# Fitting a nanobody to a DUF493 domain

A surface that mixes oily side chains, charges and exposed backbone poses a chemical problem: a binder must cover the nonpolar parts without stranding polar groups away from water. The site on this DUF493 domain-containing protein from Cytophagales is such a surface, assembled from helices, strands and loops. All structures and binding effects here are computed estimates that still need experimental testing.

Target sequence: MSDNFEAFKKKLDDQHDWPTDYLFKFIVPKSRETEVCDFLPKQKIKIKESKKGNYVSVSAMIEMNSSEEVMGIYEKAHKIEGLIAL

Starting nanobody: QVQLVESGGGLVQAGDSLRLSCAASGRTVDIEGMGWFRQAPGKERERVASIESLFGRKDYADSVKGRFTISRDNAKRTLYLQMNTLKPEDTAVYYCAALSADIREYWGQGTQVTVSS

Here is the predicted structure of the unmutated complex.
């Protein structure tokens, strides 16, 4: 977990009362959107394709029980090459 | 909207270094990710490196890891690609790209990098 992760985790705890609904939003290269289903429930995923077709936005509103759980999702997301977390 | 202008390309010898710059102008506050892509003749465009705003995470294609470094100067609104130990297979048109949170794509016109053996 990077220093940026620890600072962000503290910010999450300062801003949320757990459990709470948390919005995850990622942008991935086209054809990589199915990899997000490895760590987000497919039935809660909303997908939007870029106008030029090179990228896909993947978002989901998920109930999280802690900042640790949220950061775990970001760690999994960062294994996808070219992913941009929002 | 956002305009991207690449510079710094050229003809170099194998083993040389080169630094590309990408100047961003216009409405850049919504940009959440930037990156460098390249396209060699007859090949599909490939991602070389990218950087995201939320965590500052840098991501590199395997073919350039350890040789290329992406960086960003937010005050100058400029993205850089430091390319060390250049190889003939790095020959391509290099494009700067940016993504907004609403997945609008912005692309530069490209700058040619040619690496001779």
């Amino acid at each position: 977990m990077s220093d940026n992760f620890e600072a962000f985790k503290k910010k999450l705890d300062d801003q949320h009362d757990w459990p709470t609904d948390y919005l995850f939003k990622f942008i991935v290269p086209k054809s990589r959107e199915t990899e997000v289903c490895d760590f987000l429930p497919k039935q809660k995923i909303k997908i939007k394709e870029s106008k030029k077709g090179n990228y896909v936005s993947v978002s989901a509103m998920i109930e999280m029980n802690s900042s640790e759980e949220v950061m775990g999702i970001y760690e999994k997301a960062h294994k996808i090459e070219g992913l941009i977390a929002l | 909207q956002v305009q991207l202008v690449e510079s710094g390309g050229g003809l170099v010898q194998a083993g040389d270094s080169l630094r590309l710059s990408c100047a961003a102008s216009g409405r850049t506050v919504d940009i959440e990710g930037m990156g460098w892509f390249r396209q060699a003749p007859g090949k599909e465009r490939e991602r070389v490196a990218s950087i995201e705003s939320l965590f500052g995470r840098k991501d590199y294609a395997d073919s350039v890891k350890g040789r290329f470094t992406i960086s960003r100067d937010n005050a100058k609104r400029t993205l850089y690609l430091q390319m060390n130990t250049l190889k003939p297979e790095d020959t391509a048109v290099y494009y700067c790209a940016a993504l907004s949170a609403d997945i609008r794509e912005y692309w530069g016109q490209g700058t040619q990098v040619t690496v001779s053996s």

Residues are numbered sequentially along each chain, without an antibody numbering scheme. Each design edits the best binder so far, called the template, and is compared with it.

## Design 1: L54W and I103S

L54W with I103S is a clear loser for predicted binding. In the template, Leu54 of the binder's CDR2 loop rests against the target's Phe8, Tyr74, Ala85 and Leu86. Tryptophan instead meets target Ala7, Phe8 and Lys11. In CDR3, Ile103 covers target Ile27, Lys48, Glu49, Ser50 and Ser57, whereas serine only grazes Lys48. The pose shifts, and either added bulk or lost nonpolar surface could be responsible.

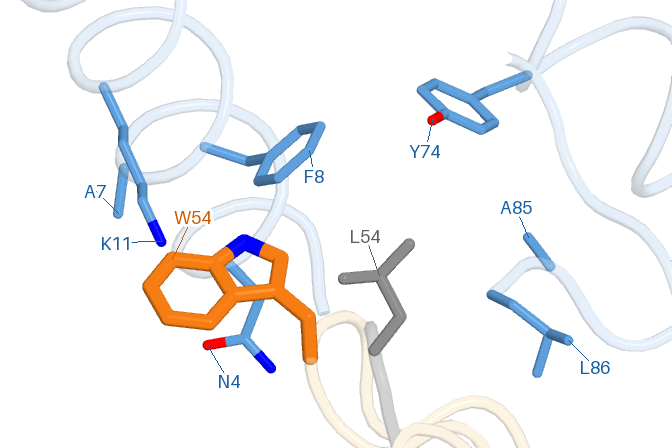
L54W near target Phe8, Lys11, Tyr74 and Leu86, with the old side chain gray, the new one orange and target residues blue. Only one of the repeated predictions is pictured each time, with dashes for its possible hydrogen bonds; the text goes by what most predictions agree on, which may be fewer bonds.

## Design 2: L99T and E105D

Predicted binding with L99T and E105D worsens sharply. At CDR3 position 99, threonine keeps target Ile27 but trades Tyr55 for Leu86. The binder's Glu105 hydrogen-bonds to target Ser50 and Asn54, while the shorter aspartate reaches only Ser50. Framework Arg47 also loses its salt bridge to target Glu81. Shortening either side chain may contribute.

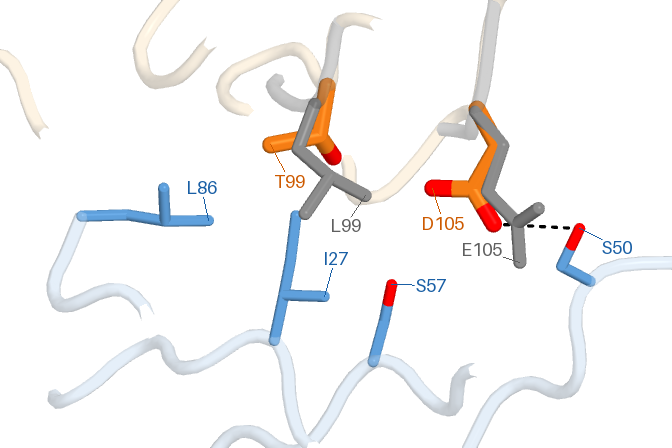
E105D and L99T near target Ile27, Ser50, Ser57 and Leu86, with the old binder laid onto the new pose.

## Design 3: L54N

With L54N alone, modelled binding suffers greatly. Asparagine hydrogen-bonds to the backbone of target Ala85 and still touches Leu86, but leaves Phe8 and Tyr74. The neighboring binder residue Phe55 loses its backbone hydrogen bond to target Asn4. A short amide appears to be a poor substitute for hydrocarbon beside these aromatic rings.

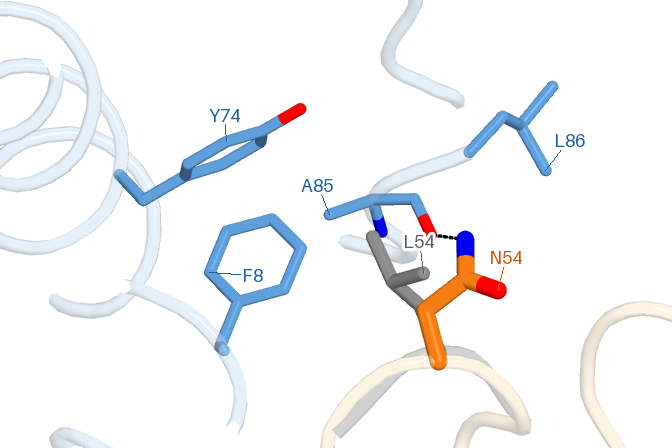
L54N beside target Phe8, Tyr74, Ala85 and Leu86.

## Design 4: G33K and L99T

Upon G33K and L99T, the complex is predicted to form far less readily. No reliable pose emerges, so the new contacts are unknown. Gly33 in CDR1 lies just against target Ile84 and may leave little room for lysine, but L99T also belongs to the unfavorable design 2.

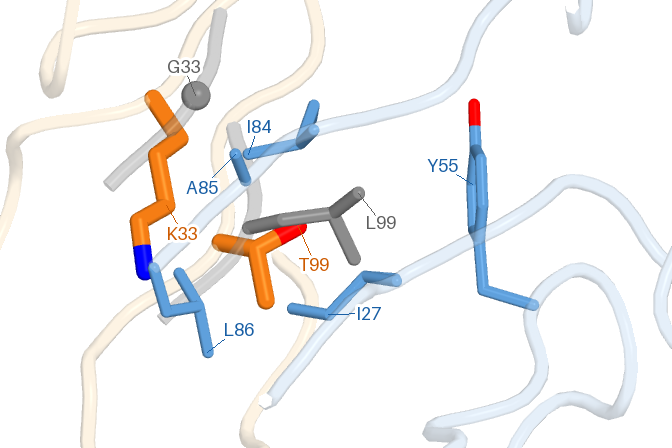
L99T and G33K laid onto the earlier design's pose, near target Ile27, Tyr55, Ile84 and Leu86.

## Design 5: E105T

E105T counts as a loss for predicted binding. The binder's glutamate lies along target Ser50, Lys52, Asn54 and Tyr55, accepting hydrogen bonds from Ser50 and from both the side chain and backbone of Asn54. Threonine makes no lasting contact. Together with the aspartate in design 2, this suggests that the target loop calls for glutamate's reach as well as its polarity.

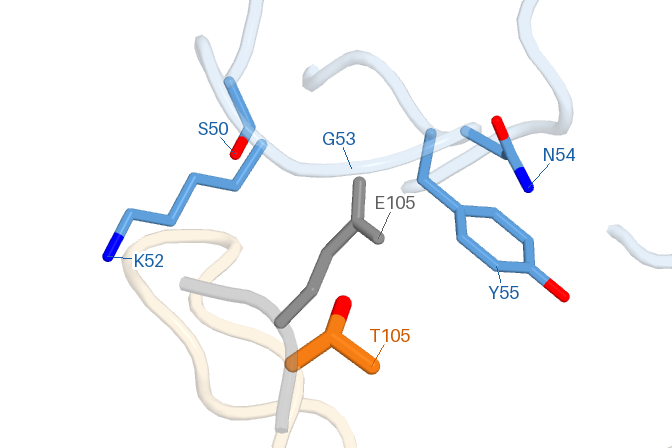
E105T beside target Ser50, Lys52, Asn54 and Tyr55.

## Design 6: R57K and I103L

Computed binding with R57K and I103L improves. In CDR2, Lys57 packs against target His78 as arginine does, but its backbone hydrogen bond goes to target Ile80 in place of His78. Leu103 covers the same patch as isoleucine. Elsewhere, binder Lys65 gains a salt bridge to target Glu81, while binder Glu52 loses its hydrogen bonds to target His78 and Ala85. Neither edit can be credited alone, and both enter the template.

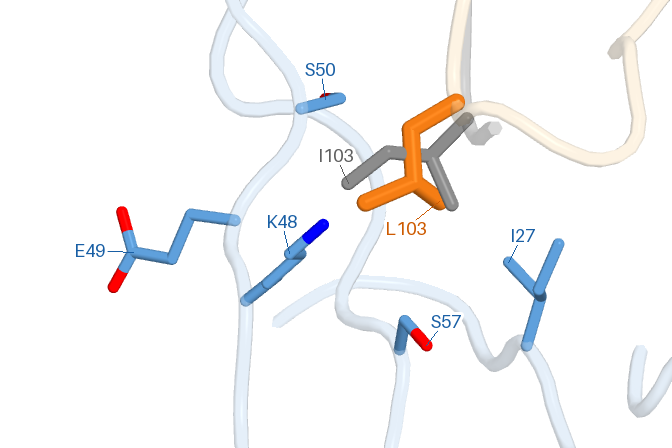
I103L against target Ile27, Lys48, Glu49, Ser50 and Ser57.

## Design 7: F55V

As for F55V, predicted binding suffers severely. The binder's Phe55 nestles among target Phe5, Phe8, Tyr74 and Ala85, and with valine the complex has no dependable pose. A small branched side chain probably cannot replace the broad face that a ring presents to this aromatic cluster.

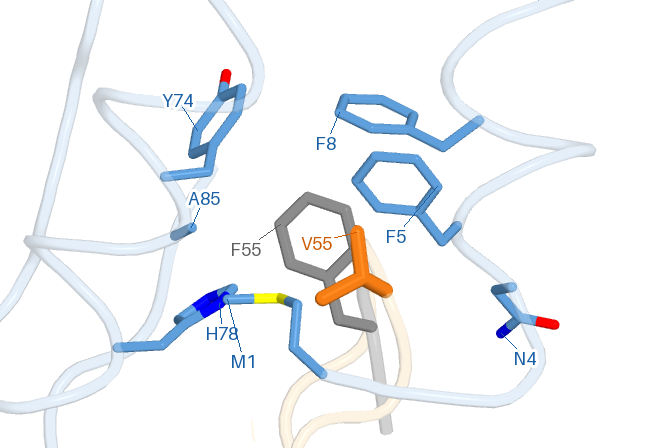
F55V among target Asn4, Phe5, Phe8, Tyr74 and Ala85.

## Design 8: S50T and K57R

After S50T and K57R, the modelled complex forms less readily. At CDR2 position 50, threonine merely brushes target Gly82, as serine does. Arginine returns to the backbone of target His78 and binder Glu52 regains its hydrogen bonds, but the salt bridge from binder Lys65 to target Glu81 disappears. This fits a preference for lysine at 57, although threonine may carry its own cost.

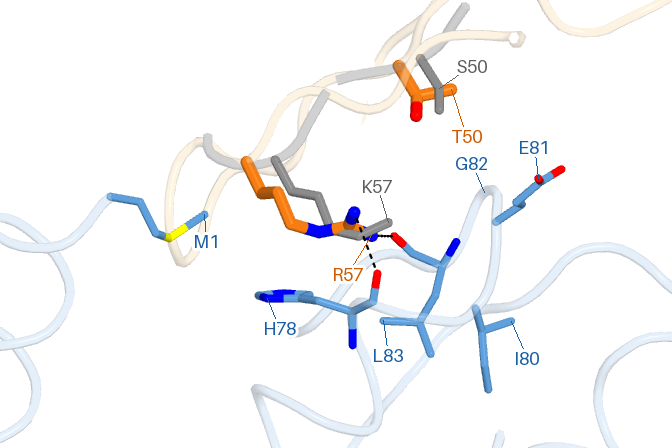
K57R and S50T near target His78, Ile80, Glu81 and Gly82.

## Design 9: E32K and L54K

E32K with L54K is a winner for predicted binding. Lys32 in CDR1 touches target Leu86, as glutamate does. Lys54 retains leucine's contacts with target Phe8, Ala85 and Leu86, and binder Phe55 gains contact with target His78. Lysine's slender hydrocarbon stem may supply packing that asparagine cannot, without tryptophan's bulk. The added positive charge might also suit the carboxylate ending the target chain at Leu86. The edits are not separated, and both join the template.

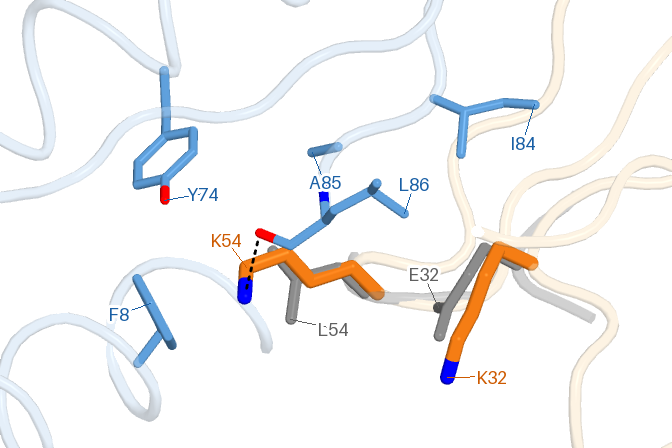
L54K and E32K near target Phe8, Tyr74, Ala85 and Leu86.

## Design 10: S50P and L103V

Expected binding with S50P and L103V falls steeply. Proline loses the binder's slight contact with target Gly82 and may distort the backbone at the start of CDR2. Val103 keeps target Ile27, Ser50 and Ser57 and adds Tyr55, but no longer reaches Lys48 or Glu49. Like serine in design 1, it may be too small, though both are tested only alongside another edit.

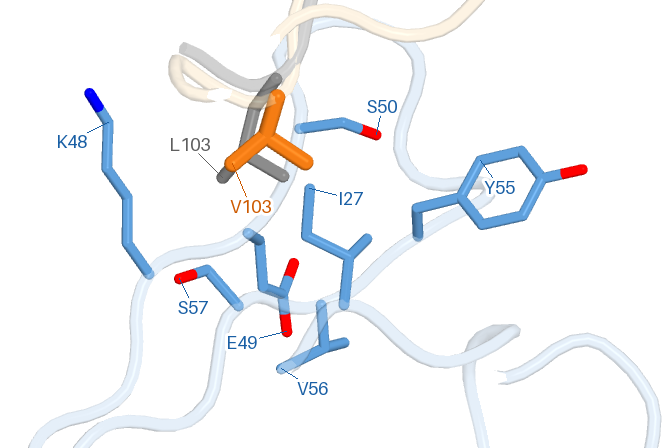
L103V beside target Ile27, Lys48, Glu49, Ser50, Tyr55 and Ser57.

## Design 11: D59Q

In the case of D59Q, predicted binding suffers. Asp59 in CDR2 touches target Glu81 and hydrogen-bonds to the backbone of Gly82. Glutamine keeps these contacts and extends to the backbone of target His78 and Ile80, where binder Lys57 loses its own hydrogen bonds. The longer side chain seems to compete with its neighbor, so its new bonds come at a price.

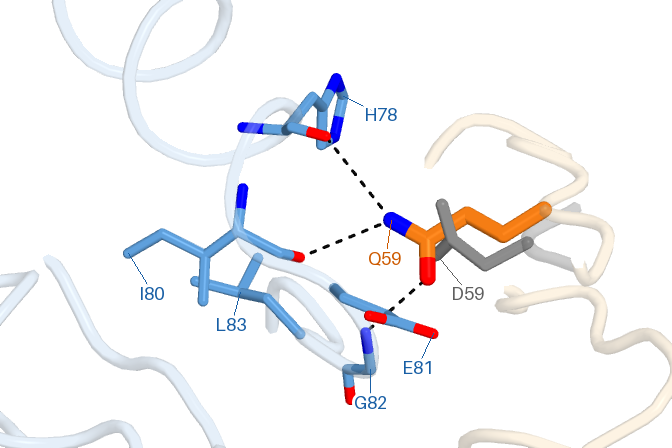
D59Q beside target His78, Ile80, Glu81 and Gly82.

## Design 12: S100T

Upon S100T, the complex is predicted to form about as readily. Serine and threonine at this CDR3 position both only skim target Ile27, so the extra methyl group apparently has little to act on. The template keeps serine.

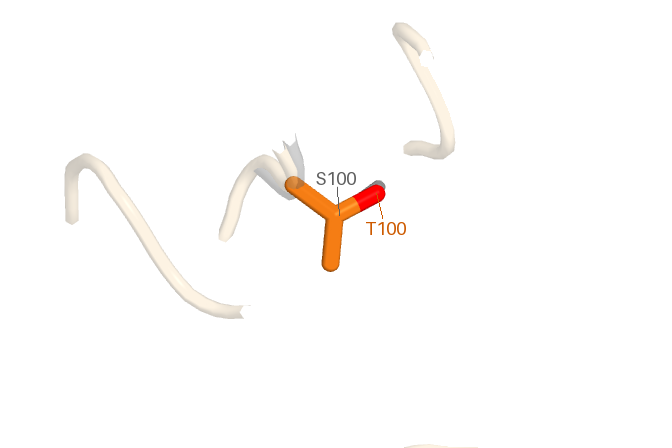
S100T, with no target residue close enough to be drawn.

## Design 13: L99I

L99I comes out ahead in predicted binding. Isoleucine keeps the binder's packing against target Ile27 and Tyr55 but gives up Ile84, and binder Phe55 loses target His78. These contacts do not explain the gain. Isoleucine branches near the backbone like the threonine tried earlier, yet remains as large and nonpolar as leucine, which may suit this patch. The edit enters the template.

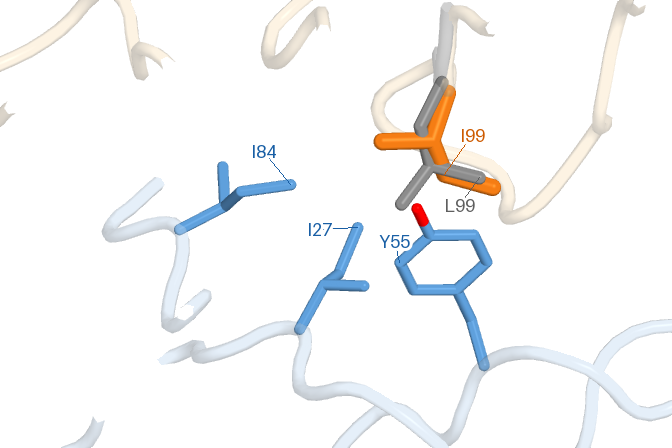
L99I near target Ile27, Tyr55 and Ile84.

## Design 14: S100T and R104Y

Modelled binding with S100T and R104Y holds about level. Thr100 again only skims target Ile27, and neither arginine nor tyrosine at CDR3 position 104 engages the target steadily. Binder Trp107 picks up contact with target Asn54, to no evident benefit. Neither edit is kept.

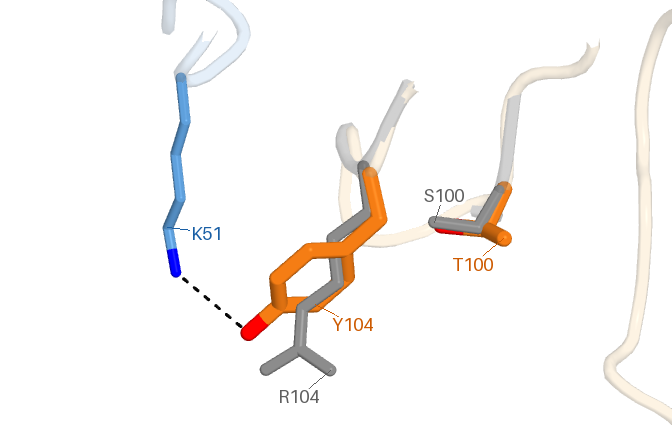
S100T and R104Y, shown with target Lys51.

## Design 15: G33L and K57Q

With G33L and K57Q, predicted binding suffers heavily, and no trustworthy pose is found. Leucine adds bulk beside target Ile84, while glutamine removes the positive charge that the binder places near the backbone of target Ile80. Either change could be the cause.

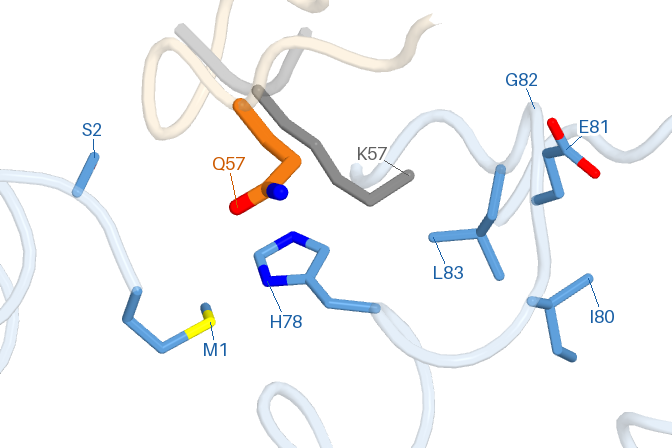
K57Q near target His78, Ile80, Glu81 and Gly82.

## Design 16: G33L and S100D

Following G33L and S100D, the computed complex forms much less readily. Leu33 packs against target Ile84, and Asp100 has no stable contact. CDR3 loosens: binder Ile99 exchanges target Ile27 for Ile84, Leu103 loses target Glu49, and Glu105 no longer packs against target Ser50. Every design that replaces Gly33 fares poorly, which suggests crowding, although each carries a second edit.

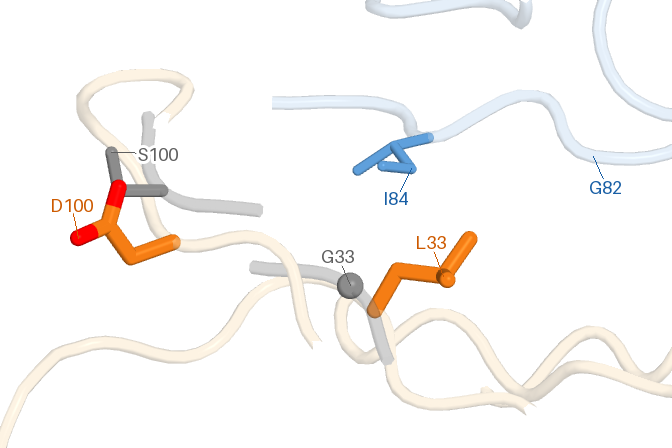
G33L and S100D, shown with target Gly82 and Ile84.

## Design 17: E52L and D59V

E52L with D59V is a heavy loss for predicted binding, leaving no reliable pose. In the template's CDR2, Glu52 packs against target Ile84 and Asp59 bonds to the backbone of target Gly82. Valine cannot make that side-chain hydrogen bond, and both edits put hydrocarbon near a loop with exposed polar groups. Their separate costs are unknown.

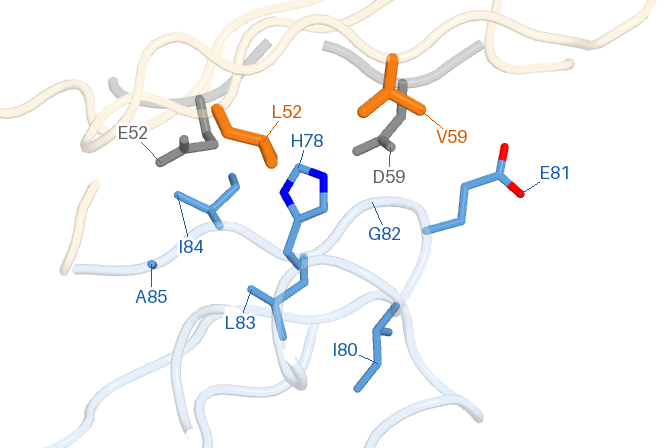
E52L and D59V near target His78, Glu81, Gly82, Ile84 and Ala85.

## What the target asks of a binder

The best binder is design 13, which carries E32K, L54K, R57K, L99I and I103L. It has a confidently modelled interface and far better predicted binding than the starting nanobody.

Final nanobody: QVQLVESGGGLVQAGDSLRLSCAASGRTVDIKGMGWFRQAPGKERERVASIESKFGKKDYADSVKGRFTISRDNAKRTLYLQMNTLKPEDTAVYYCAAISADLREYWGQGTQVTVSS

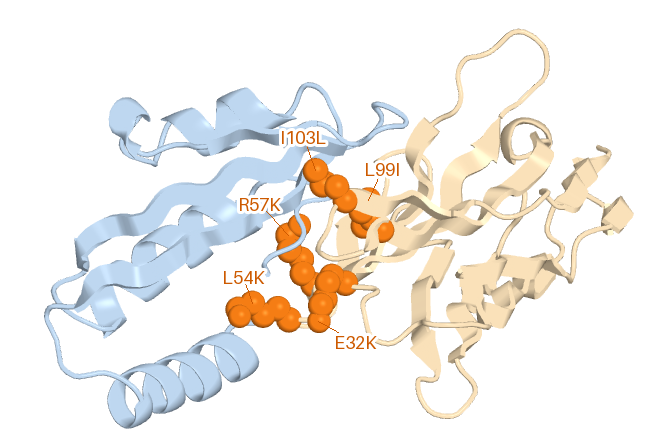
The whole final complex, with the target pale blue, the binder pale orange and side chains that differ from the start as orange spheres.

Against the target's aromatic helices, the predictions favor phenylalanine at binder position 55 and a slender side chain with a hydrocarbon stem at 54. Lysine serves there, paired with Lys32 beside target Leu86. Around target Ile27, they favor substantial aliphatic side chains: isoleucine at binder position 99 and leucine at 103.

The target's loops appear to need polar groups of the right length. Binder Glu105 reaches target Ser50 and Asn54, while binder Lys57 and Asp59 address the backbone of target Ile80 and Gly82. Framework Arg47 pairs with target Glu81, though it is never edited. Binder positions 100 and 104 tolerate threonine and tyrosine without gain.

The single edits argue against shrinking the binder's Phe55 or Glu105, placing asparagine at 54, or swapping Asp59 for glutamine. Less directly, the paired edits argue against enlarging Gly33, replacing Ser50, shrinking positions 99 and 103, or making 52 and 59 nonpolar together.